The target is a DUF6894 domain-containing protein from Rubellimicrobium rubrum.

Target sequence: MPRYFFNIEDDRHLSDQVGVVLPDLEAARVTAVATSGAIIKDHAKRFWPDPNWKMRVTDEQGSIVCDLSFTGTVGAS

Starting nanobody (numbered sequentially, not by an antibody scheme): EVQLVESGGGLVQAGESLRLSCAASGSISIGFTEGWYRQPPGKQREGVAAINIFGGTKYAESVKGRFAISKANAKNTVYLQMNSLRPEDTAVYYCKVDTWSGDYWGQGTQVTVSS

A model of the two together, with the target as the first chain:
């Protein structure tokens, strides 16, 4: 089964040097969505000062499996 | 406010086992990657084992098959089971937790393996 790497590409640039073995591309994409949601929830207060969340999933060859973006804007006041 | 506390180090004979623990106290961000590093006497610190938020694991070639990393999420604790220890495993062992908000290191625990 292939290994996929889940990189956080906000200003923190947290690179996944470990990866995880998953059955296929679909499993990797589902995992990316689920994990992004968990991290955003855990850091809800951090989100608004920098309202941008990006994750890039790659395979072992470095090919992009998916890119996720989550952004917010505040109203003008 | 985050404190990483390592435990389980000590003096053992070659062939014996040890289990290291790294407990995070306080409110810690979700650990994206958690791992163990070691610094042998007179050498640079090197990676030993890592586990990510998905349960994926990675090991240095010198410890594959002998060491096992695991974590107990309910306890915010990372473990390193070290079996079939060799004198070459003698080092100060450090845990590290990488989070979205920063990286954290433990203070180190000495492991000494006598022949």
């Amino acid at each position: 089964m292939p290994r996929y790497f889940f990189n956080i590409e906000d200003d923190r640039h947290l690179s996944d040097q470990v990866g995880v073995v998953l059955p296929d591309l679909e499993a990797a994409r589902v995992t990316a969505v689920a994990t992004s949601g968990a991290i955003i929830k855990d850091h809800a207060k951090r989100f608004w000062p920098d309202p941008n969340w990006k994750m890039r999933v790659t395979d072992e060859q470095g090919s992009i499996v998916c890119d996720l973006s989550f952004t917010g804007t505040v109203g003008a006041s | 406010e985050v404190q990483l506390v390592e435990s389980g180090g000590g003096l053992v004979q070659a062939g014996e086992s040890l289990r290291l623990s790294c407990a995070a106290s306080g409110s810690i961000s979700i650990g994206f990657t958690e791992g163990w590093y070691r610094q042998p006497p007179g050498k640079q610190r090197e990676g030993v084992a890592a586990i990510n938020i998905f349960g994926g694991t990675k090991y240095a070639e010198s410890v594959k098959g002998r060491f096992a990393i695991s974590k107990a999420n309910a306890k915010n604790t990372v473990y390193l089971q070290m079996n079939s220890l060799r004198p070459e495993d003698t080092a100060v062992y450090y845990c590290k937790v990488d989070t979205w908000s920063g990286d954290y290191w433990g203070q180190g625990t000495q492991v000494t393996v006598s022949s």

All structures and binding effects here were computed rather than measured, and may be mistaken.

In round 1, the predicted interaction between the target and the Trp100Tyr+Gly102Ser variant was essentially unaffected, so the starting design remained the running best. In CDR3, Trp100 had rested against the target's Ile8, Asp10, Ile39, His43 and Trp53. Tyrosine gave up Ile39 but hydrogen-bonded to target Asp10 and the Arg12 backbone, perhaps an even trade. Position 102 only grazed Arg12 either way.

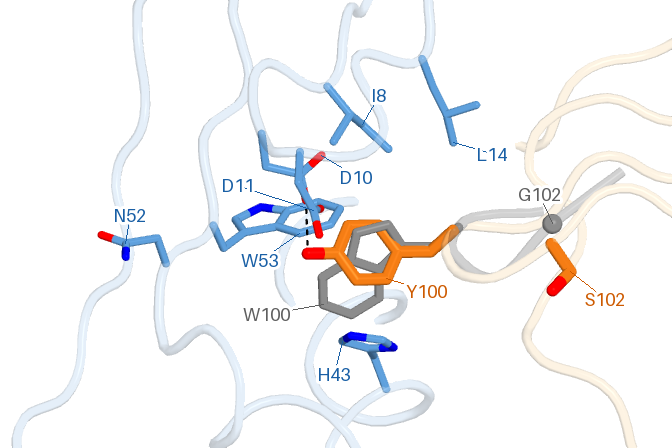
Trp100Tyr+Gly102Ser near target Ile8, Asp10, His43 and Trp53, with old side chains gray, new ones orange and target residues blue. In every panel, a dashed line is a polar contact in that particular model; the text goes by what most predictions agree on, which may be fewer bonds.

Relative to the running best, Asn52Met+Trp100Ser+Ser101His made a poorer predicted binder in round 2. The variant could not be placed reliably, leaving only the old contacts as clues. Serine was probably too small to replace the tryptophan's packing, while methionine lacked the amide of Asn52, a CDR2 residue that had bonded to the target's Gly19 backbone.

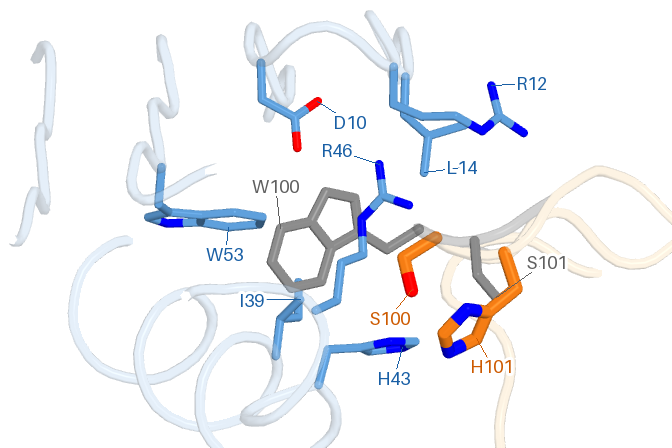
Trp100Ser+Ser101His laid onto the earlier pose, near target Arg12, Ile39 and His43.

Introducing Asn52Lys+Gly56Asn+Gly102Tyr in round 3 lowered the predicted affinity. Again no dependable pose emerged. Both glycines had only brushed the target, whereas Asn52 had fitted against its Val18 and Gly19, a spot that may not suit a long, charged lysine.

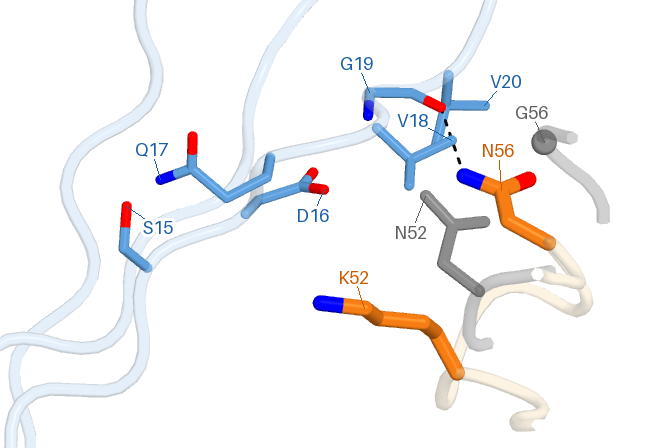
Asn52Lys+Gly56Asn beside target Asp16, Val18 and Gly19.

The binder with Ser29His+Asp98Glu, in round 4, was a stronger predicted hit and became the running best. In CDR1, Ser29 had hardly reached the target's helical Asp42 and His43; histidine hydrogen-bonded to both and leaned on His43. Glu98 reached target Leu14, where the shorter aspartate had made no lasting contact. Extra reach at either position could explain the gain.

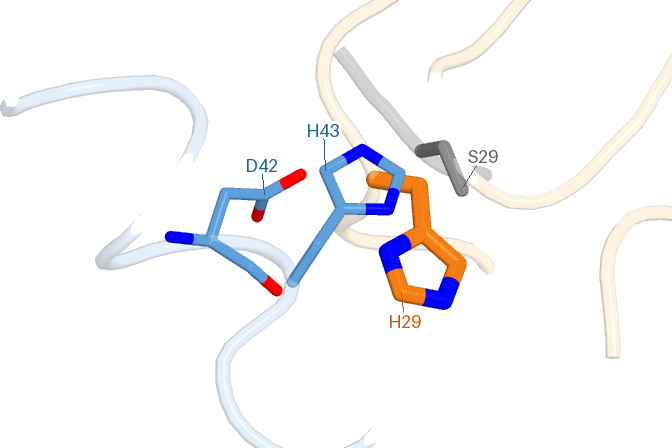
Ser29His beside target Asp42 and His43.

Versus the running best, Phe32Thr+Glu98Gln was predicted to bind worse in round 5. Its pose was uncertain. The ring of Phe32 in CDR1 had spanned target Phe6, Ile8, Leu14, Asp16 and Ile39, a mostly hydrophobic patch that a small threonine probably could not cover.

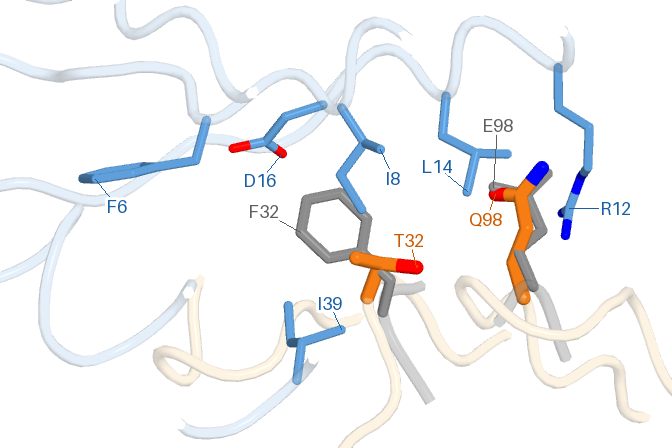
Phe32Thr+Glu98Gln near target Phe6, Ile8, Leu14 and Ile39.

Adding Asn52Asp+Gly56Glu+Asp103Asn in round 6 weakened the modelled binding. Binder Asn52 had by then also been hydrogen-bonding to target Asp16. Aspartate would replace that donor with a like charge, so repulsion was plausible, though there was no trustworthy pose to check.

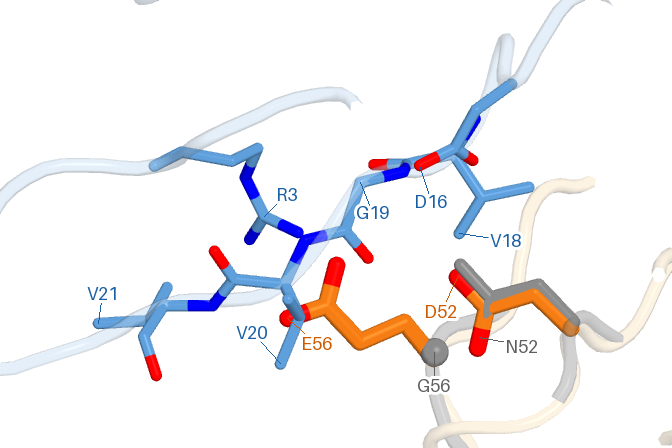
Asn52Asp+Gly56Glu laid onto the earlier pose, near target Asp16, Val18 and Gly19.

In round 7, the computed interaction between the target and the Ile53Leu+Phe54Leu+Thr57Arg variant suffered. Both CDR2 leucines kept their predecessors' target partners: Ile39 for position 53, and Phe6, Val20, Thr31 and Thr35 for position 54. Arg57 merely skimmed the surface. Apart from binder Phe32 losing target Phe6, the contacts offered little explanation.

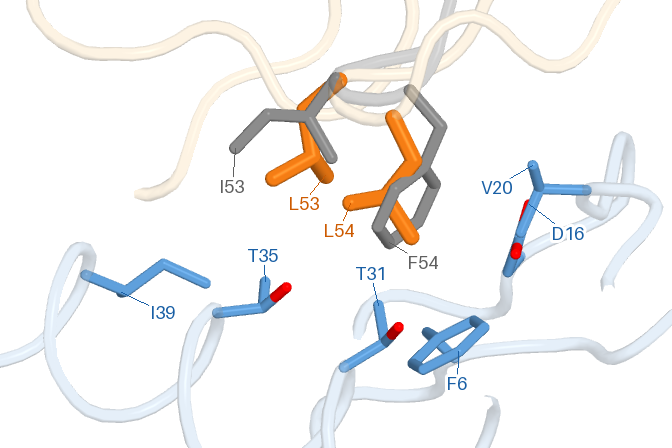
Ile53Leu+Phe54Leu near target Phe6, Val20, Thr35 and Ile39.

Relative to the running best, Phe54Leu+Glu98Tyr+Gly102Ala gave a poorer predicted binder in round 8. A bulky tyrosine may not have fitted where Glu98 met target Leu14, but without a reliable pose the cause stayed open.

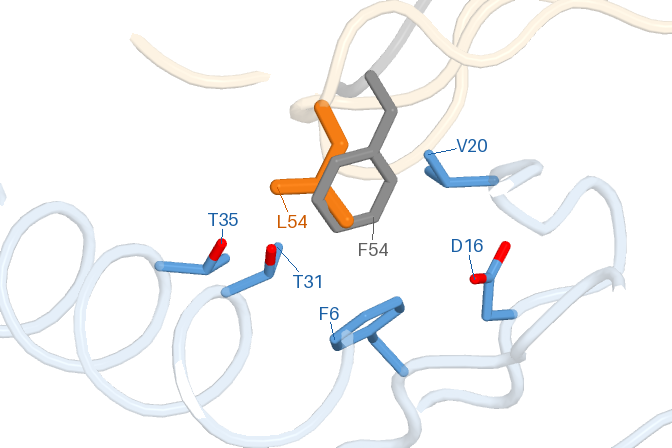
Phe54Leu near target Phe6, Val20, Thr31 and Thr35.

Introducing Ile28Ala+Ile30Val+Thr99Ser in round 9 raised the predicted affinity, and all three mutations were carried forward. Ser99 made a backbone hydrogen bond to target Arg12, where threonine had made only glancing contacts, and binder Phe54 picked up target Ile39 and Met55. These gains apparently outweighed a loss in CDR1: Ile30 had engaged target Ala38 and Asp42, but neither Val30 nor Ala28 held any steady contact.

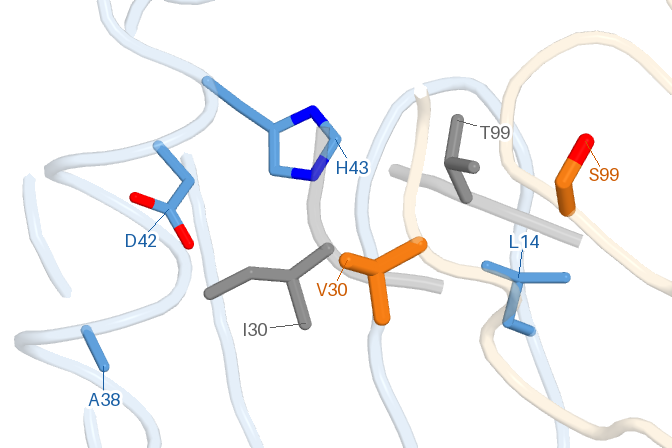
Ile30Val+Thr99Ser near target Leu14, Ala38, Asp42 and His43.

In round 10, the binder with Val30Ile+Gly31Pro+Thr33Ile+Phe54Leu was a stronger computed hit and took over as the running best. The restored Ile30 lay against target Asp42 and His43, and Ile33 packed against target Val18, which threonine had scarcely reached. Pro31 had no steady partner, while Leu54 kept target Phe6, Val20 and Thr35 but lost Ile39 and Met55. The isoleucines' added nonpolar surface may have helped. Phe54Leu had appeared in two losing variants, a reminder that a combination says little about any one member.

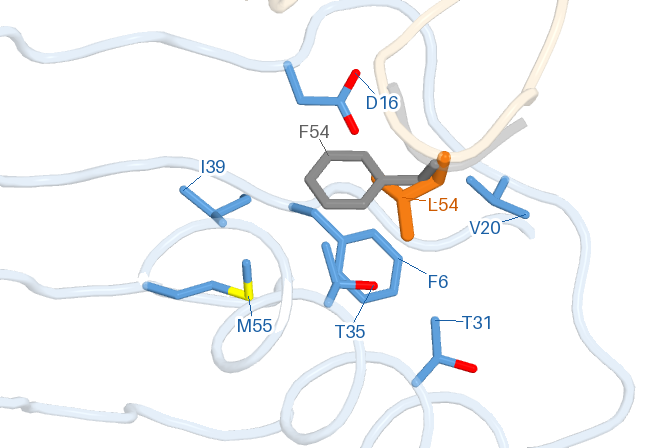
Phe54Leu among target Phe6, Val20, Thr35, Ile39 and Met55.

Versus the running best, Ile53Pro+Ser99Gly+Gly102Val was predicted to bind far worse in round 11. Proline lost the packing of Ile53 against target Ile39, and binder Ile30 lost target Asp42. Positions 99 and 102 touched little before or after, although glycine and proline substitutions can also alter a loop's preferred shape.

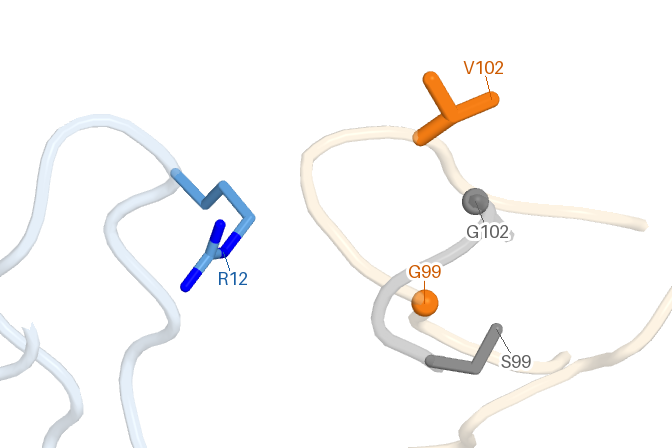
Ser99Gly+Gly102Val near target Arg12.

Adding Ser99Thr+Trp100Lys in round 12 made the expected binding weaker. Tryptophan had covered target Arg12, Leu14, Ile39 and His43; lysine instead lay by target Asp10 and formed a salt bridge with Asp11. The binder shifted, and its residues 30, 32 and 33 each lost a contact. The new charge pair apparently did not repay the lost packing.

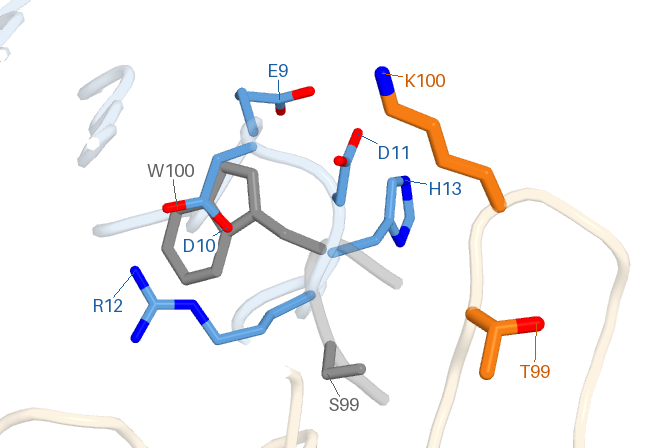
Ser99Thr+Trp100Lys near target Asp10, Asp11 and Arg12, with the old binder laid onto the new pose.

In round 13, the modelled interaction between the target and the Phe32Tyr+Ile33Leu variant suffered badly. Tyrosine kept the ring's packing and added hydrogen bonds to the target backbone at Phe6, Leu14 and Asp16, while Leu33 largely withdrew from target Val18. Burying a hydroxyl means stripping away its water, which may have cost more than the new bonds returned.

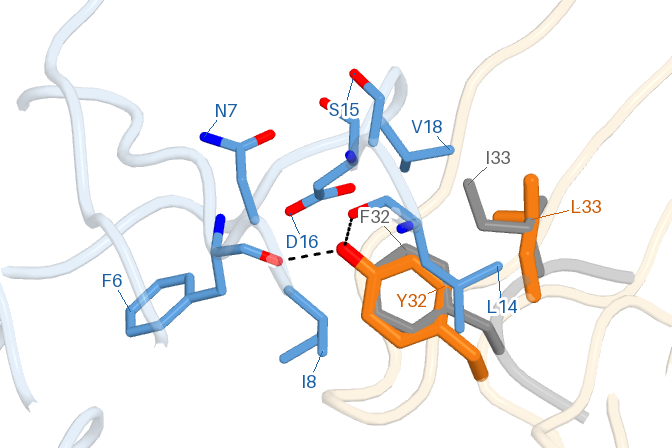
Phe32Tyr+Ile33Leu near target Phe6, Leu14, Asp16 and Val18.

Relative to the running best, Phe32Thr+Asn52Phe+Ile53Val produced a far poorer predicted binder in round 14. No credible pose was found. The mutations removed the ring facing target Ile8 and Leu14, replaced the amide bonded to Asp16 and Gly19, and shortened the side chain on Ile39, so several losses may have compounded.

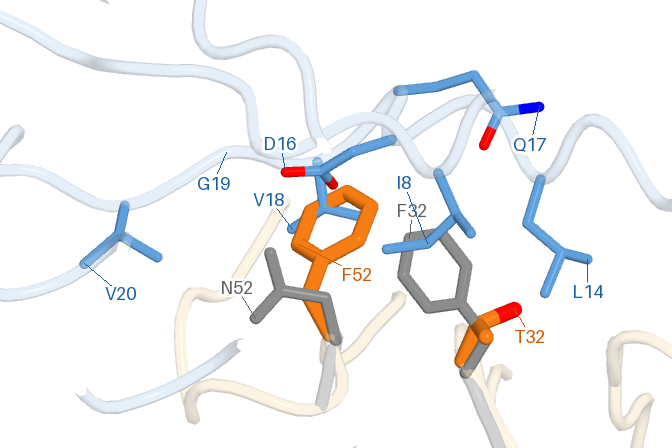
Phe32Thr+Asn52Phe laid onto the earlier pose, near target Ile8, Leu14, Asp16 and Gly19.

Introducing Gly56Ser+Ser99Thr+Trp100Arg in round 15 reduced the computed affinity. Arginine exchanged the tryptophan's broad packing for hydrogen bonds to the backbone of target Glu9 and Asp10. As in round 12, the pose moved, apparently at the expense of other loops: binder Ile30, Ile33 and Asn52 lost their respective contacts with target Asp42, Val18 and Gly19.

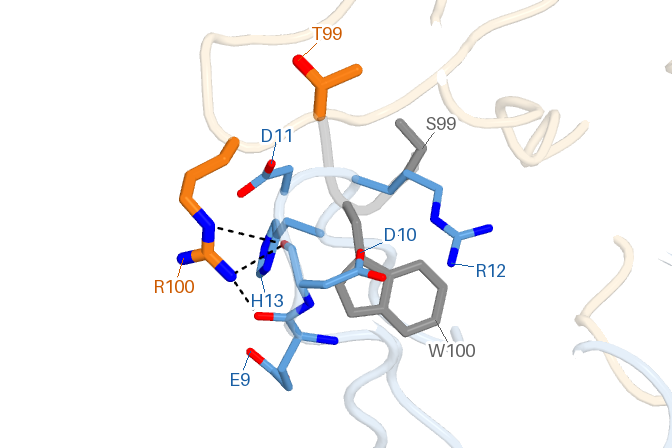
Ser99Thr+Trp100Arg near target Glu9, Asp10 and Arg12, with the old binder laid onto the new pose.

The binder with Phe32Tyr+Leu54Tyr+Gly102Glu, in round 16, was a much weaker predicted hit than the running best. Tyr32 again bonded to the target backbone, Tyr54 added a hydrogen bond to target Thr35, and Glu102 only grazed target Arg12. Binder Ile33 lost target Val18. As in round 13, hydroxyls may have been poorly suited to largely nonpolar sites.

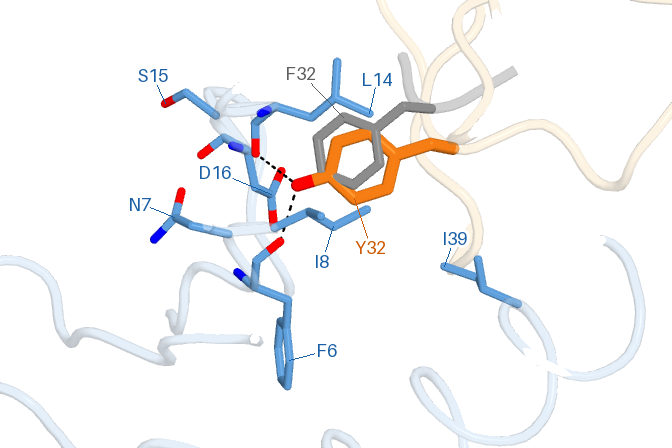
Phe32Tyr near target Phe6, Ile8, Leu14 and Asp16.

Versus the running best, Phe32Leu+Ser99Met+Ser101Gln was computed to bind far worse in round 17. Leucine kept target Ile8 and Leu14 and gained Ile39, but left Ser15 and Asp16. Met99 gained a backbone bond to target Arg12, while binder Trp100 lost its packing there and Ile33 again lost target Val18. Hydrophobicity alone may not have sufficed at position 32.

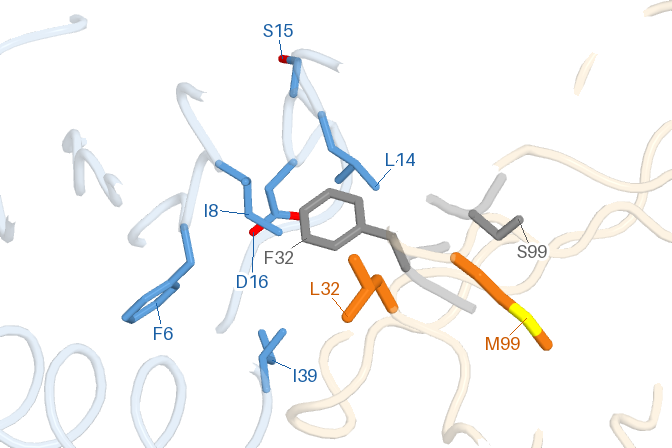
Phe32Leu+Ser99Met near target Ile8, Leu14, Ser15 and Asp16.

Adding Ala28Ile+Ile53Trp+Trp100Lys in round 18 tightened the predicted binding, and the mutations were kept. Where isoleucine had packed only against target Ile39, the binder's Trp53 also reached Phe6 and Ile8 and hydrogen-bonded to Thr35. Lys100 retained the backbone bond to target Arg12 and formed a salt bridge with Asp10. Ile28 made no steady contact, and binder Phe32 lost target Ile8 and Leu14. Lysine had been part of a loss in round 12; here the new tryptophan may have supplied the hydrophobic anchor it needed.

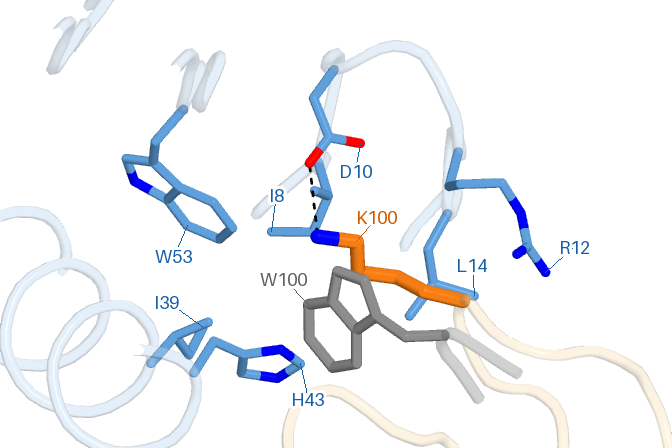
Trp100Lys near target Ile8, Asp10 and Arg12.

That variant was the overall best, with a confidently modelled interface and far better predicted binding than the start. Its net changes were Ser29His+Gly31Pro+Thr33Ile+Ile53Trp+Phe54Leu+Asp98Glu+Thr99Ser+Trp100Lys.

Final sequence: EVQLVESGGGLVQAGESLRLSCAASGSIHIPFIEGWYRQPPGKQREGVAAINWLGGTKYAESVKGRFAISKANAKNTVYLQMNSLRPEDTAVYYCKVESKSGDYWGQGTQVTVSS

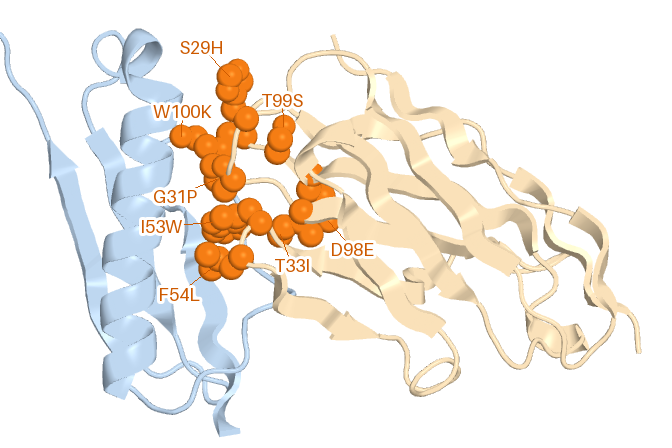
The final complex, with the target pale blue, the binder pale orange and side chains that differ from the start as orange spheres.

Overall, the predictions favored a binder that covered the hydrophobic surface between the target's strand and helix. In the final model, binder Trp53 lay on target Phe6, Ile8 and Ile39; Leu54 on Phe6, Val20, Thr31 and Thr35; Pro31 on Ile8, Leu14 and Ile39; and Ile30 on Ala38, Ile39 and Asp42. Around that core they favored well-matched polar groups on the binder: His29 for target Asp42, the Asn52 amide for Asp16 and Gly19, and Lys58 for the Gln17 backbone. Position 100 accepted an aromatic ring or, alongside binder Trp53, a lysine paired with target Asp10.

The predictions disfavored every variant that replaced binder Asn52 or Phe32, as well as those with proline at 53 or a shifted pose, although no mutation was tested alone. They generally favored preserving nonpolar packing over trading it for extra hydrogen bonds.